The target was a bacterial cytotoxin.

Target sequence: MRMARTKLFKKDYKELPKTVQGKFKKKIVLFIGDIKHPSLRVKKMKGNTGVWEASVDMFYRFTFEIHPDHYILRRIGPHDRVLRNP

Starting nanobody, numbered sequentially along the chain: QVQLQESGGGLVQAGGSLRVSCAASGRTSSVDIFAWFRQAPGKEREFLAAMLDDKYTAYGDSVRGRFTISRDYAKNSVDLQLDGLRPEDTAVYYCAAYNIGATFGSANSRTYWGQGTQVTVSS

All structures and binding changes described here were predicted by computation, and none was observed experimentally.

The first round made two changes in the binder's CDR3, Y98->N and F104->N. Y98 had rested against target I32, and F104 against target A4, H70 and I72. With these changes, the predicted affinity for the target fell, and the starting design remained the parent. The variant could not be placed reliably on the target. Replacing two aromatic rings with small amides probably removed useful nonpolar surface.

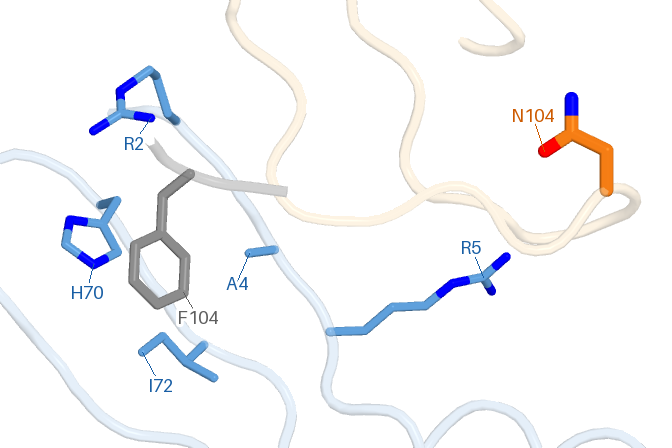
F104->N overlaid on the parent's pose near target A4, H70 and I72, with the old side chain gray, the new one orange and target residues blue. These views use one predicted model apiece and draw its polar contacts as dashes; the text goes by what most predictions agree on, which may be fewer bonds.

Round 2 combined Y56->D in CDR2 with F104->W. Y56 had lain along target helix residues G22, K25 and K26, and F104 beside target A4, H70 and I72. Bearing these substitutions, the binder was predicted to bind less strongly, and the parent was kept. No dependable pose emerged, so contacts could not explain the loss.

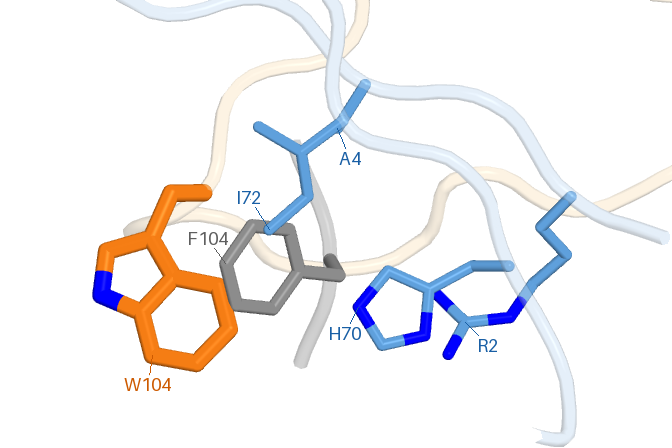
F104->W overlaid on the parent's pose, with target R2, A4, H70 and I72.

Round 3 introduced S106->D and N108->R at CDR3 positions that had no stable contact with the target. The computed result was probably no real difference in affinity, and neither change was retained. Although the binder moved, neither new side chain engaged the target, which suggested that the added charges faced solvent.

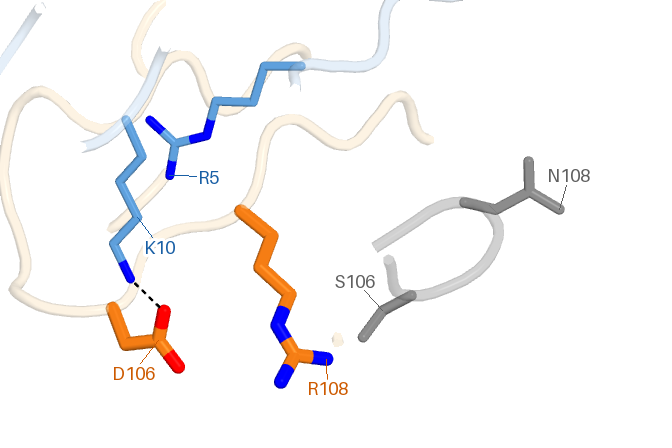
S106->D and N108->R in the variant's pose, with target R5 and K10.

Round 4 made A102->T and T111->D in CDR3. A102 had grazed target M3, A4 and R5, while T111 had leaned on target R2. With this pair, the modelled association seemed to improve greatly, and the variant became the parent. D111 stayed against R2, adding a salt bridge to it and a hydrogen bond to the target M3 backbone, whereas T102 made no lasting contact. In the shifted pose, binder D32 paired with target K25, and target V29 gained binder I33 while losing binder A58. Acidic groups meeting basic ones offered a plausible explanation, although neither change was tested alone.

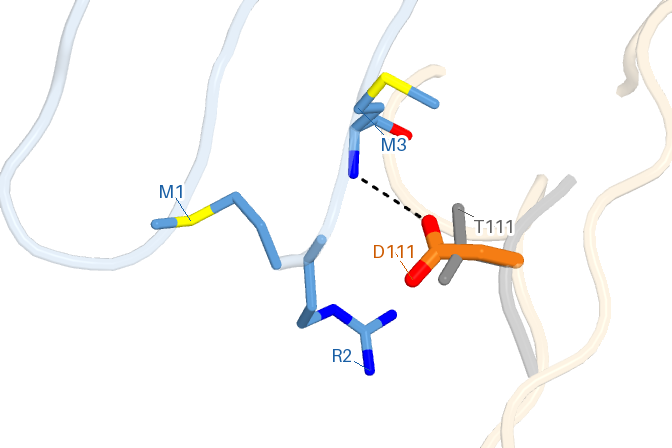
T111->D in the variant's pose, with target M1, R2 and M3.

Round 5 paired Y56->K with F104->S. In the new parent, Y56 touched target V29 and F104 touched target R5. With these changes, the predicted affinity stayed about where it was, and the parent stood. K56 lay against target K26 and V29, while S104 had no persistent partner. Neither ring appeared essential in this pose.

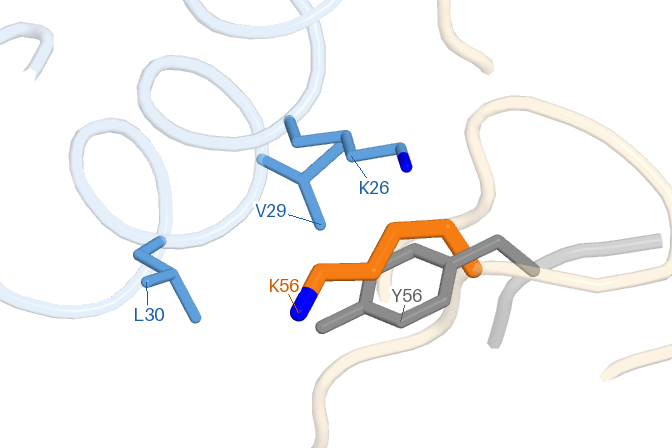
Y56->K beside target K26, V29 and L30.

Round 6 tested D32->P in CDR1 and G105->T in CDR3. D32 had formed a salt bridge with target K25, and G105 had brushed target K10. Bearing both, the binder was expected to bind far less strongly and was set aside. Neither new residue held a contact, and the binder shifted, separating its framework residues F37 and F47 from target I32. Loss of the charge pair, or tighter backbone constraints in either loop, may have been responsible.

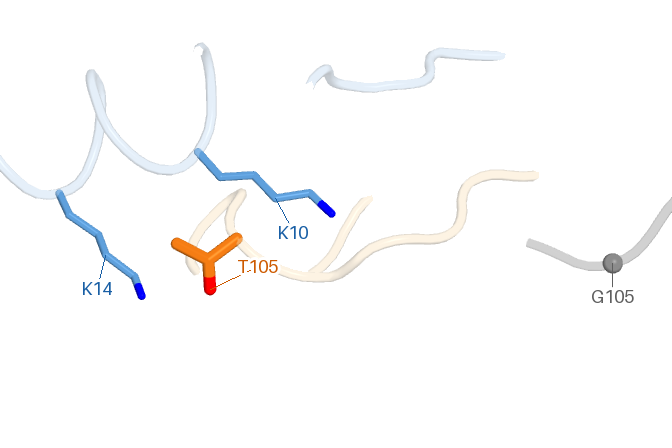
G105->T in the variant's pose, with target K10 and K14.

Round 7 made L52->E in CDR2 and G105->E. L52 had covered target K25, K26 and V29, while G105 lay at the edge of target K10. The prediction was a probable loss in affinity, leaving the parent in place. E52 formed a salt bridge with K25 but gave up K26 and V29, and E105 found no stable partner. Binder D32 lost its own bridge to K25, so the variant apparently traded one charge pair for another while sacrificing nonpolar contact.

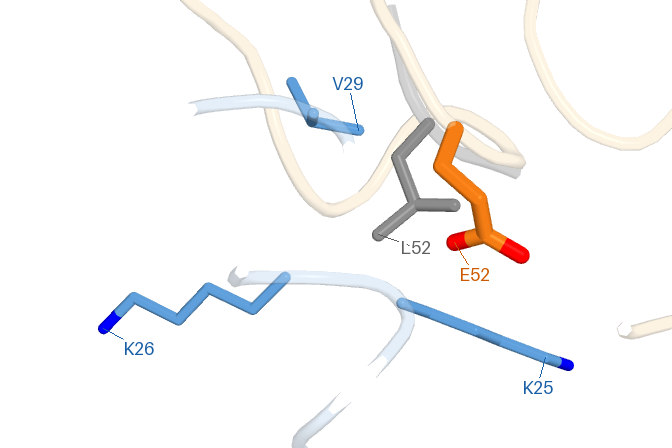
L52->E beside target K25, K26 and V29.

Round 8 combined A50->S in CDR2 with I100->T in CDR3. A50 had only just reached target V29, whereas I100 sat against target F24, K25 and I28. With these changes, the computed association seemed to deteriorate, and both were dropped. S50 hydrogen-bonded to the V29 backbone and touched target I32. T100 made a backbone hydrogen bond to target Y13 but no longer reached F24. The new polar bonds probably did not repay the hydrophobic contact lost here and nearby.

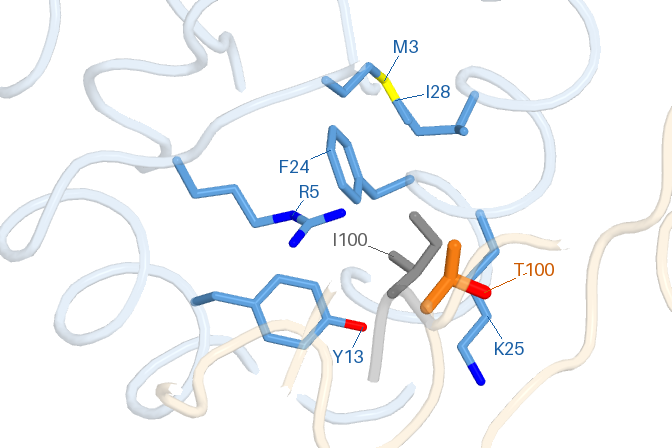
I100->T among target Y13, F24, K25 and I28.

Round 9 made F104->S and N108->Y. F104 had rested on target R5, and N108 had no regular partner. With the two changes, predicted affinity rose, and this variant became the parent. The S104 backbone hydrogen-bonded to target K10, while Y108 settled against target A4 and I72 and hydrogen-bonded to target H70. A ring thus returned to the patch that F104 had occupied at the start. Because F104->S had been part of a neutral pair in round 5, the tyrosine or the combination may have supplied the gain.

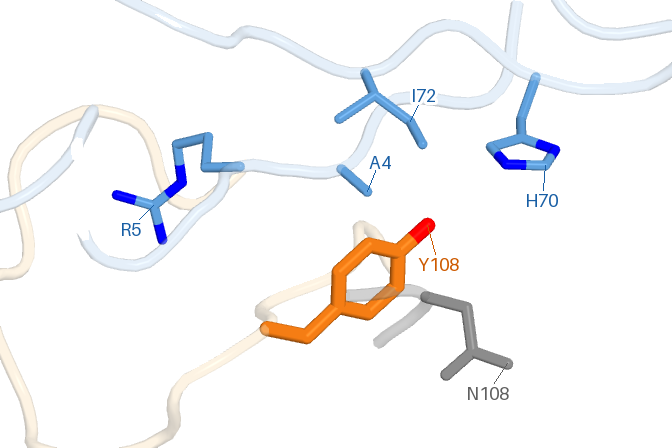
N108->Y in the variant's pose, with target A4, R5, H70 and I72.

Round 10 introduced Y98->H and G105->A. Y98 had hydrogen-bonded to the target M1 backbone and lain against target M3 and I32, while G105 skimmed target K10. Bearing these substitutions, the binder was predicted to bind much less strongly, and the parent was retained. H98 kept only I32, A105 grazed target A4, and the pose moved, breaking the bridge from binder D32 to target K25. Histidine was probably unable to reproduce tyrosine's combination of reach and nonpolar surface.

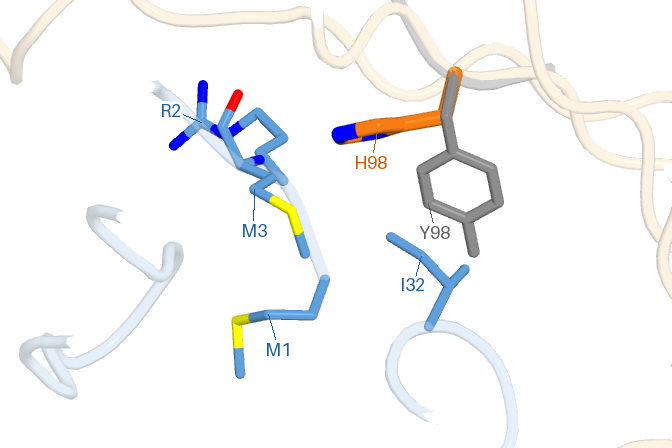
Y98->H in the variant's pose, with target M1, R2, M3 and I32.

Round 11 made I100->F and T103->R in CDR3. I100 had contacted target F24 and I28, with a backbone hydrogen bond to target R5, and T103 had touched target K14. The computed result was a probable gain in affinity, and both changes entered the parent. F100 kept F24 and I28 and also lay against target R5 and Y13, while R103 only brushed target K14 and E15. R5 gained a salt bridge from binder D111 and a backbone hydrogen bond from binder R110. The larger ring plausibly filled the site better, although its effect was not isolated.

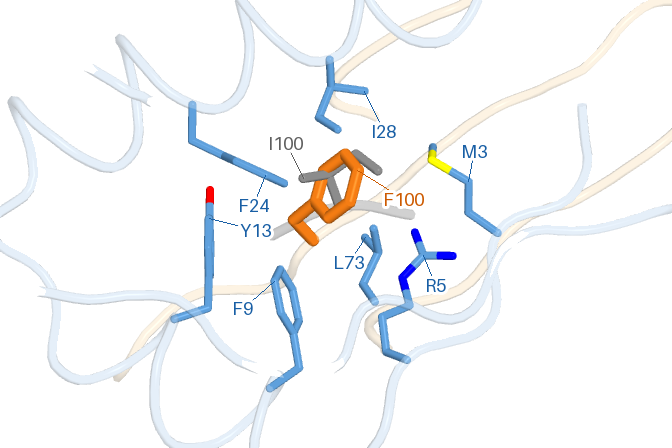
I100->F among target R5, Y13, F24 and I28.

Round 12 tested L52->Y and Y98->D. L52 had spanned target K25, K26 and V29, and Y98 had engaged target M1, M3 and I32. With this pair, the modelled association seemed to deteriorate sharply, and the parent stood. In a shifted pose, Y52 met target K25, I28 and V29, but D98 scarcely reached M1 and M3, and binder D32 left K25. A short, charged side chain was probably ill suited to the nonpolar surface that Y98 had covered, and extra bulk at binder position 52 may have contributed.

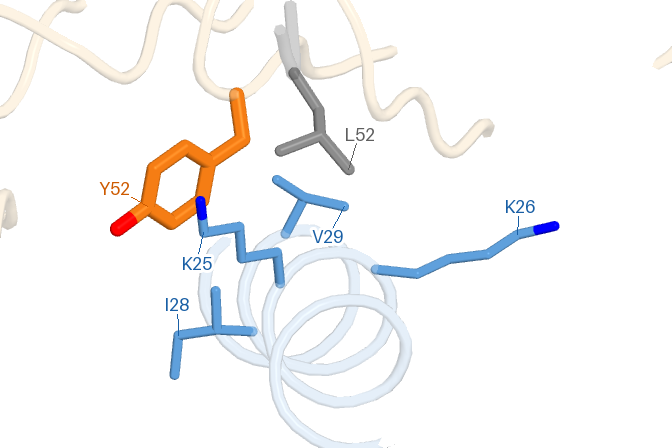
L52->Y beside target K25, K26, I28 and V29.

Round 13 combined Y56->A with F100->L. Y56 now made only glancing contact with target K26, whereas F100 sat among target R5, Y13, F24 and I28. With these changes, predicted affinity fell steeply, and neither was kept. L100 touched target F24, K25 and I28 and made a backbone hydrogen bond to R5, but it missed Y13. The pose shifted, and binder R110 lost its bond to R5. The result was consistent with a preference for a broad ring at position 100, though a cost from shortening Y56 could not be excluded.

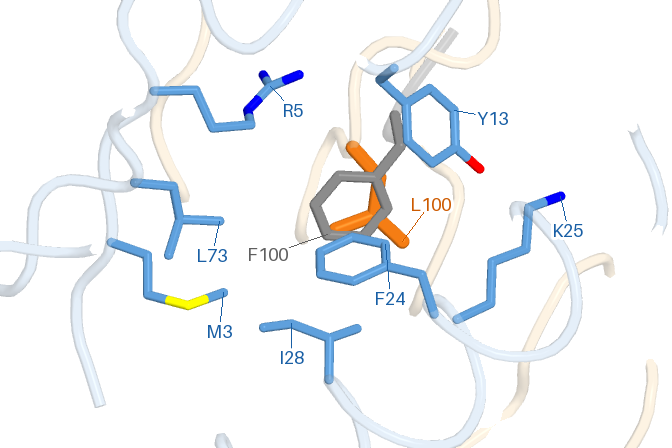
F100->L among target R5, Y13, F24, K25 and I28.

Round 14 made L52->E and Y98->M, replacing the leucine over target K25, K26 and V29 and the tyrosine at target M1, M3 and I32. Bearing both, the binder was expected to bind far less strongly and was discarded. Its placement was too uncertain to assign contacts. Methionine lacked the ring and hydroxyl of tyrosine, and E52 had already appeared in an unfavorable pair, so either could have contributed.

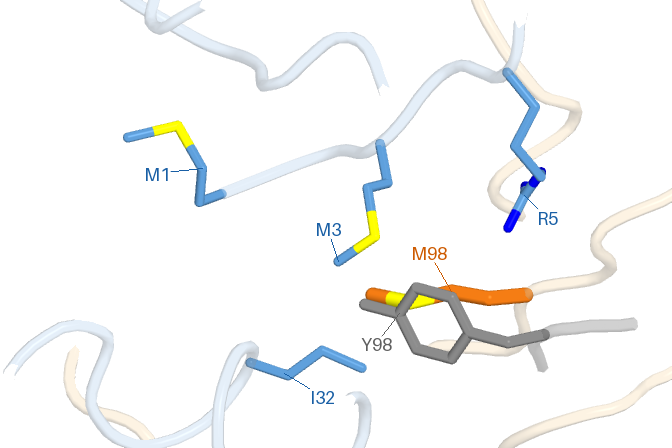
Y98->M with target M1, M3, R5 and I32.

Round 15 introduced G101->L and D111->L in CDR3. G101 had lightly touched target Y13. D111 had rested on target M3, hydrogen-bonded to its backbone and formed a salt bridge with target R5. The prediction pointed to a large loss in affinity, and the parent was unchanged. L101 reached target K25, binder D32 lost that lysine as the pose moved, and L111 merely grazed target R2. Leucine could replace neither polar bond of the aspartate, which likely accounted for part of the loss.

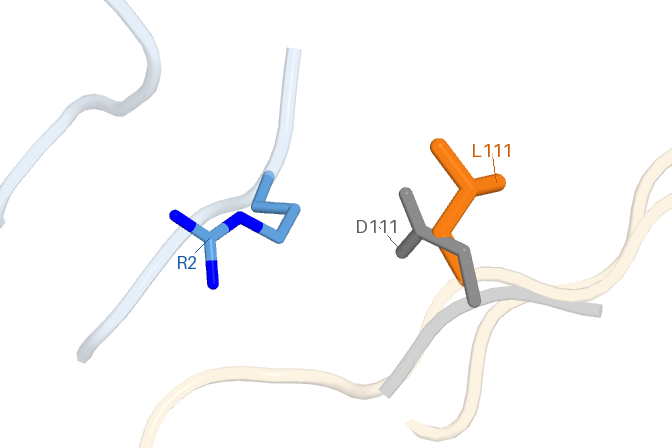
D111->L in the variant's pose, with target R2.

Round 16 paired I33->P in CDR1 with R103->V. I33 had pressed against target I28 and V29, while R103 lay at the fringe of target K14 and E15. With these changes, the computed association seemed to weaken greatly, and both were rejected. The binder shifted, bringing P33 to target I32 and V103 loosely toward target R5 and I72. Binder D32 lost target K25, and binder F37 lost target M1. As suspected in round 6, a proline may have distorted CDR1.

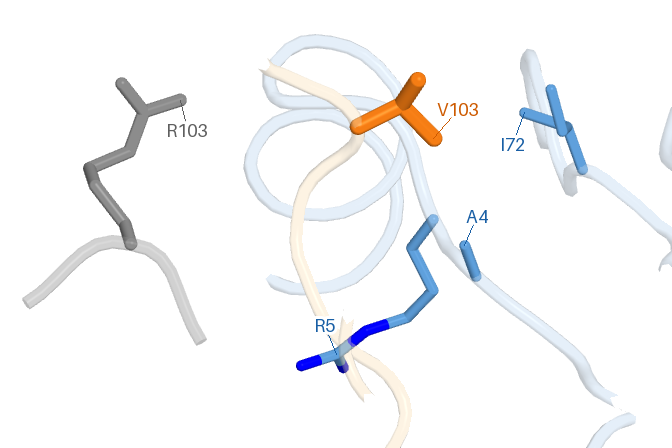
R103->V in the variant's pose, with target A4, R5 and I72.

Round 17 made I33->V and, in CDR2, D53->I. I33 had contacted target I28 and V29, and D53 had formed a salt bridge with target K25. With the pair, predicted affinity dropped substantially, and the parent was kept. V33 touched target V29 and I32 but not I28, and I53 had no stable contact. Binder F100 also slipped away from target R5 and Y13. The missing charge pair and the shorter side chain probably both mattered.

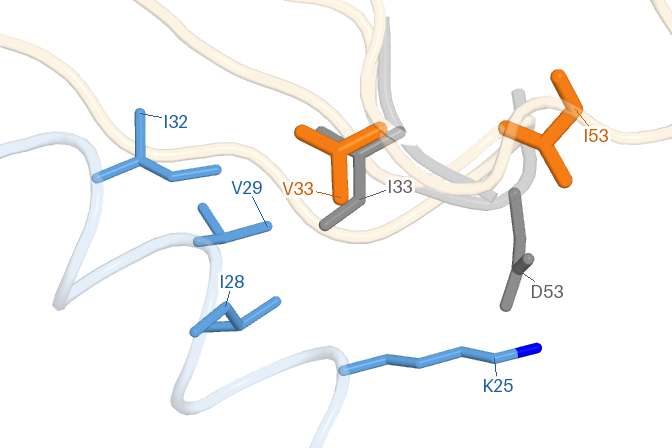
I33->V and D53->I with target K25, I28, V29 and I32.

Round 18 combined I33->V with G101->D, altering the isoleucine on target I28 and V29 and the glycine that grazed target Y13. Bearing these substitutions, the binder was predicted to bind less strongly, and neither was adopted. V33 held only V29, D101 lay against Y13, and binder S109 and D111 lost a hydrogen bond and a salt bridge, respectively, to target R5. Valine missed I28 in both rounds that tested it, suggesting that the extra carbon of isoleucine was useful.

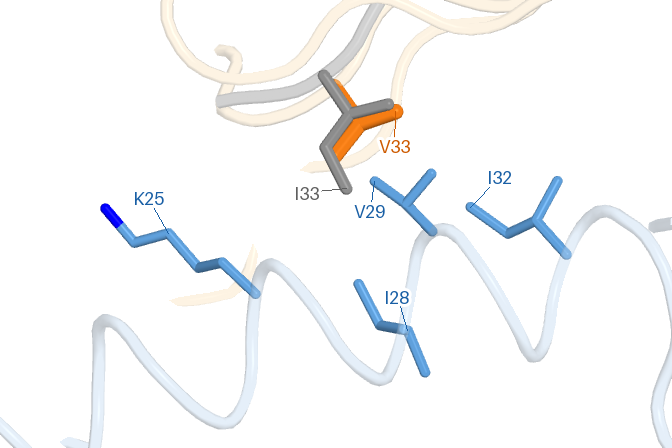
I33->V beside target K25, I28, V29 and I32.

The best design overall was the parent established in round 11, which carried I100->F, A102->T, T103->R, F104->S, N108->Y and T111->D. It was predicted to bind far more strongly than the starting nanobody, and its interface was modelled with confidence.

Final sequence: QVQLQESGGGLVQAGGSLRVSCAASGRTSSVDIFAWFRQAPGKEREFLAAMLDDKYTAYGDSVRGRFTISRDYAKNSVDLQLDGLRPEDTAVYYCAAYNFGTRSGSAYSRDYWGQGTQVTVSS

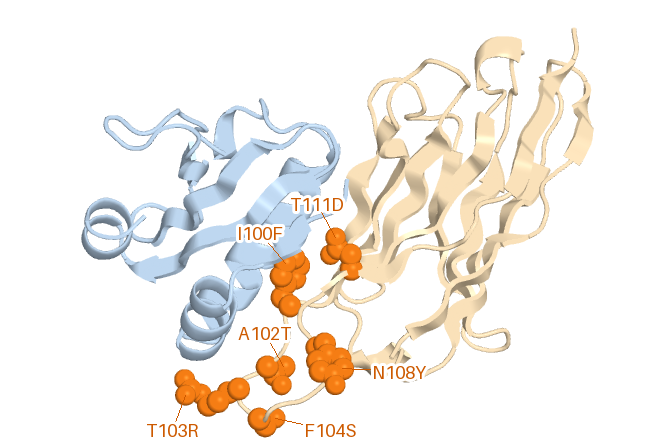
The final complex, with the target pale blue, the binder pale orange and side chains that differ from the start shown as orange spheres.

Taken together, the predictions favored a binder that covered the target's hydrophobic helix face and supplied acidic partners for the basic residues beside it. In CDR3, they favored phenylalanine at position 100, against target R5, Y13, F24 and I28, and tyrosine at 98, reaching target M1, M3 and I32. Binder I33 and L52 provided aliphatic cover for the target helix from K25 to V29. Framework residues F37, F47 and W113 extended the interface over target M1, R2, I32 and G33. Aspartate was favored at binder positions 32 and 53, facing target K25, and at 111, facing target R5 and the M3 backbone. Binder N99, S109 and R110 added hydrogen bonds to R5. Binder positions 102 to 104 appeared peripheral, and the contacts first made by Y108 were not among the main ones in the final complex.

The predictions disfavored variants that replaced binder Y98, shrank the side chain at 33 or 100, placed glutamate or tyrosine at 52, put proline at 32 or 33, or removed an interface aspartate. Because every change was tested with a partner, these preferences remained inferences, best supported where several different pairs pointed the same way.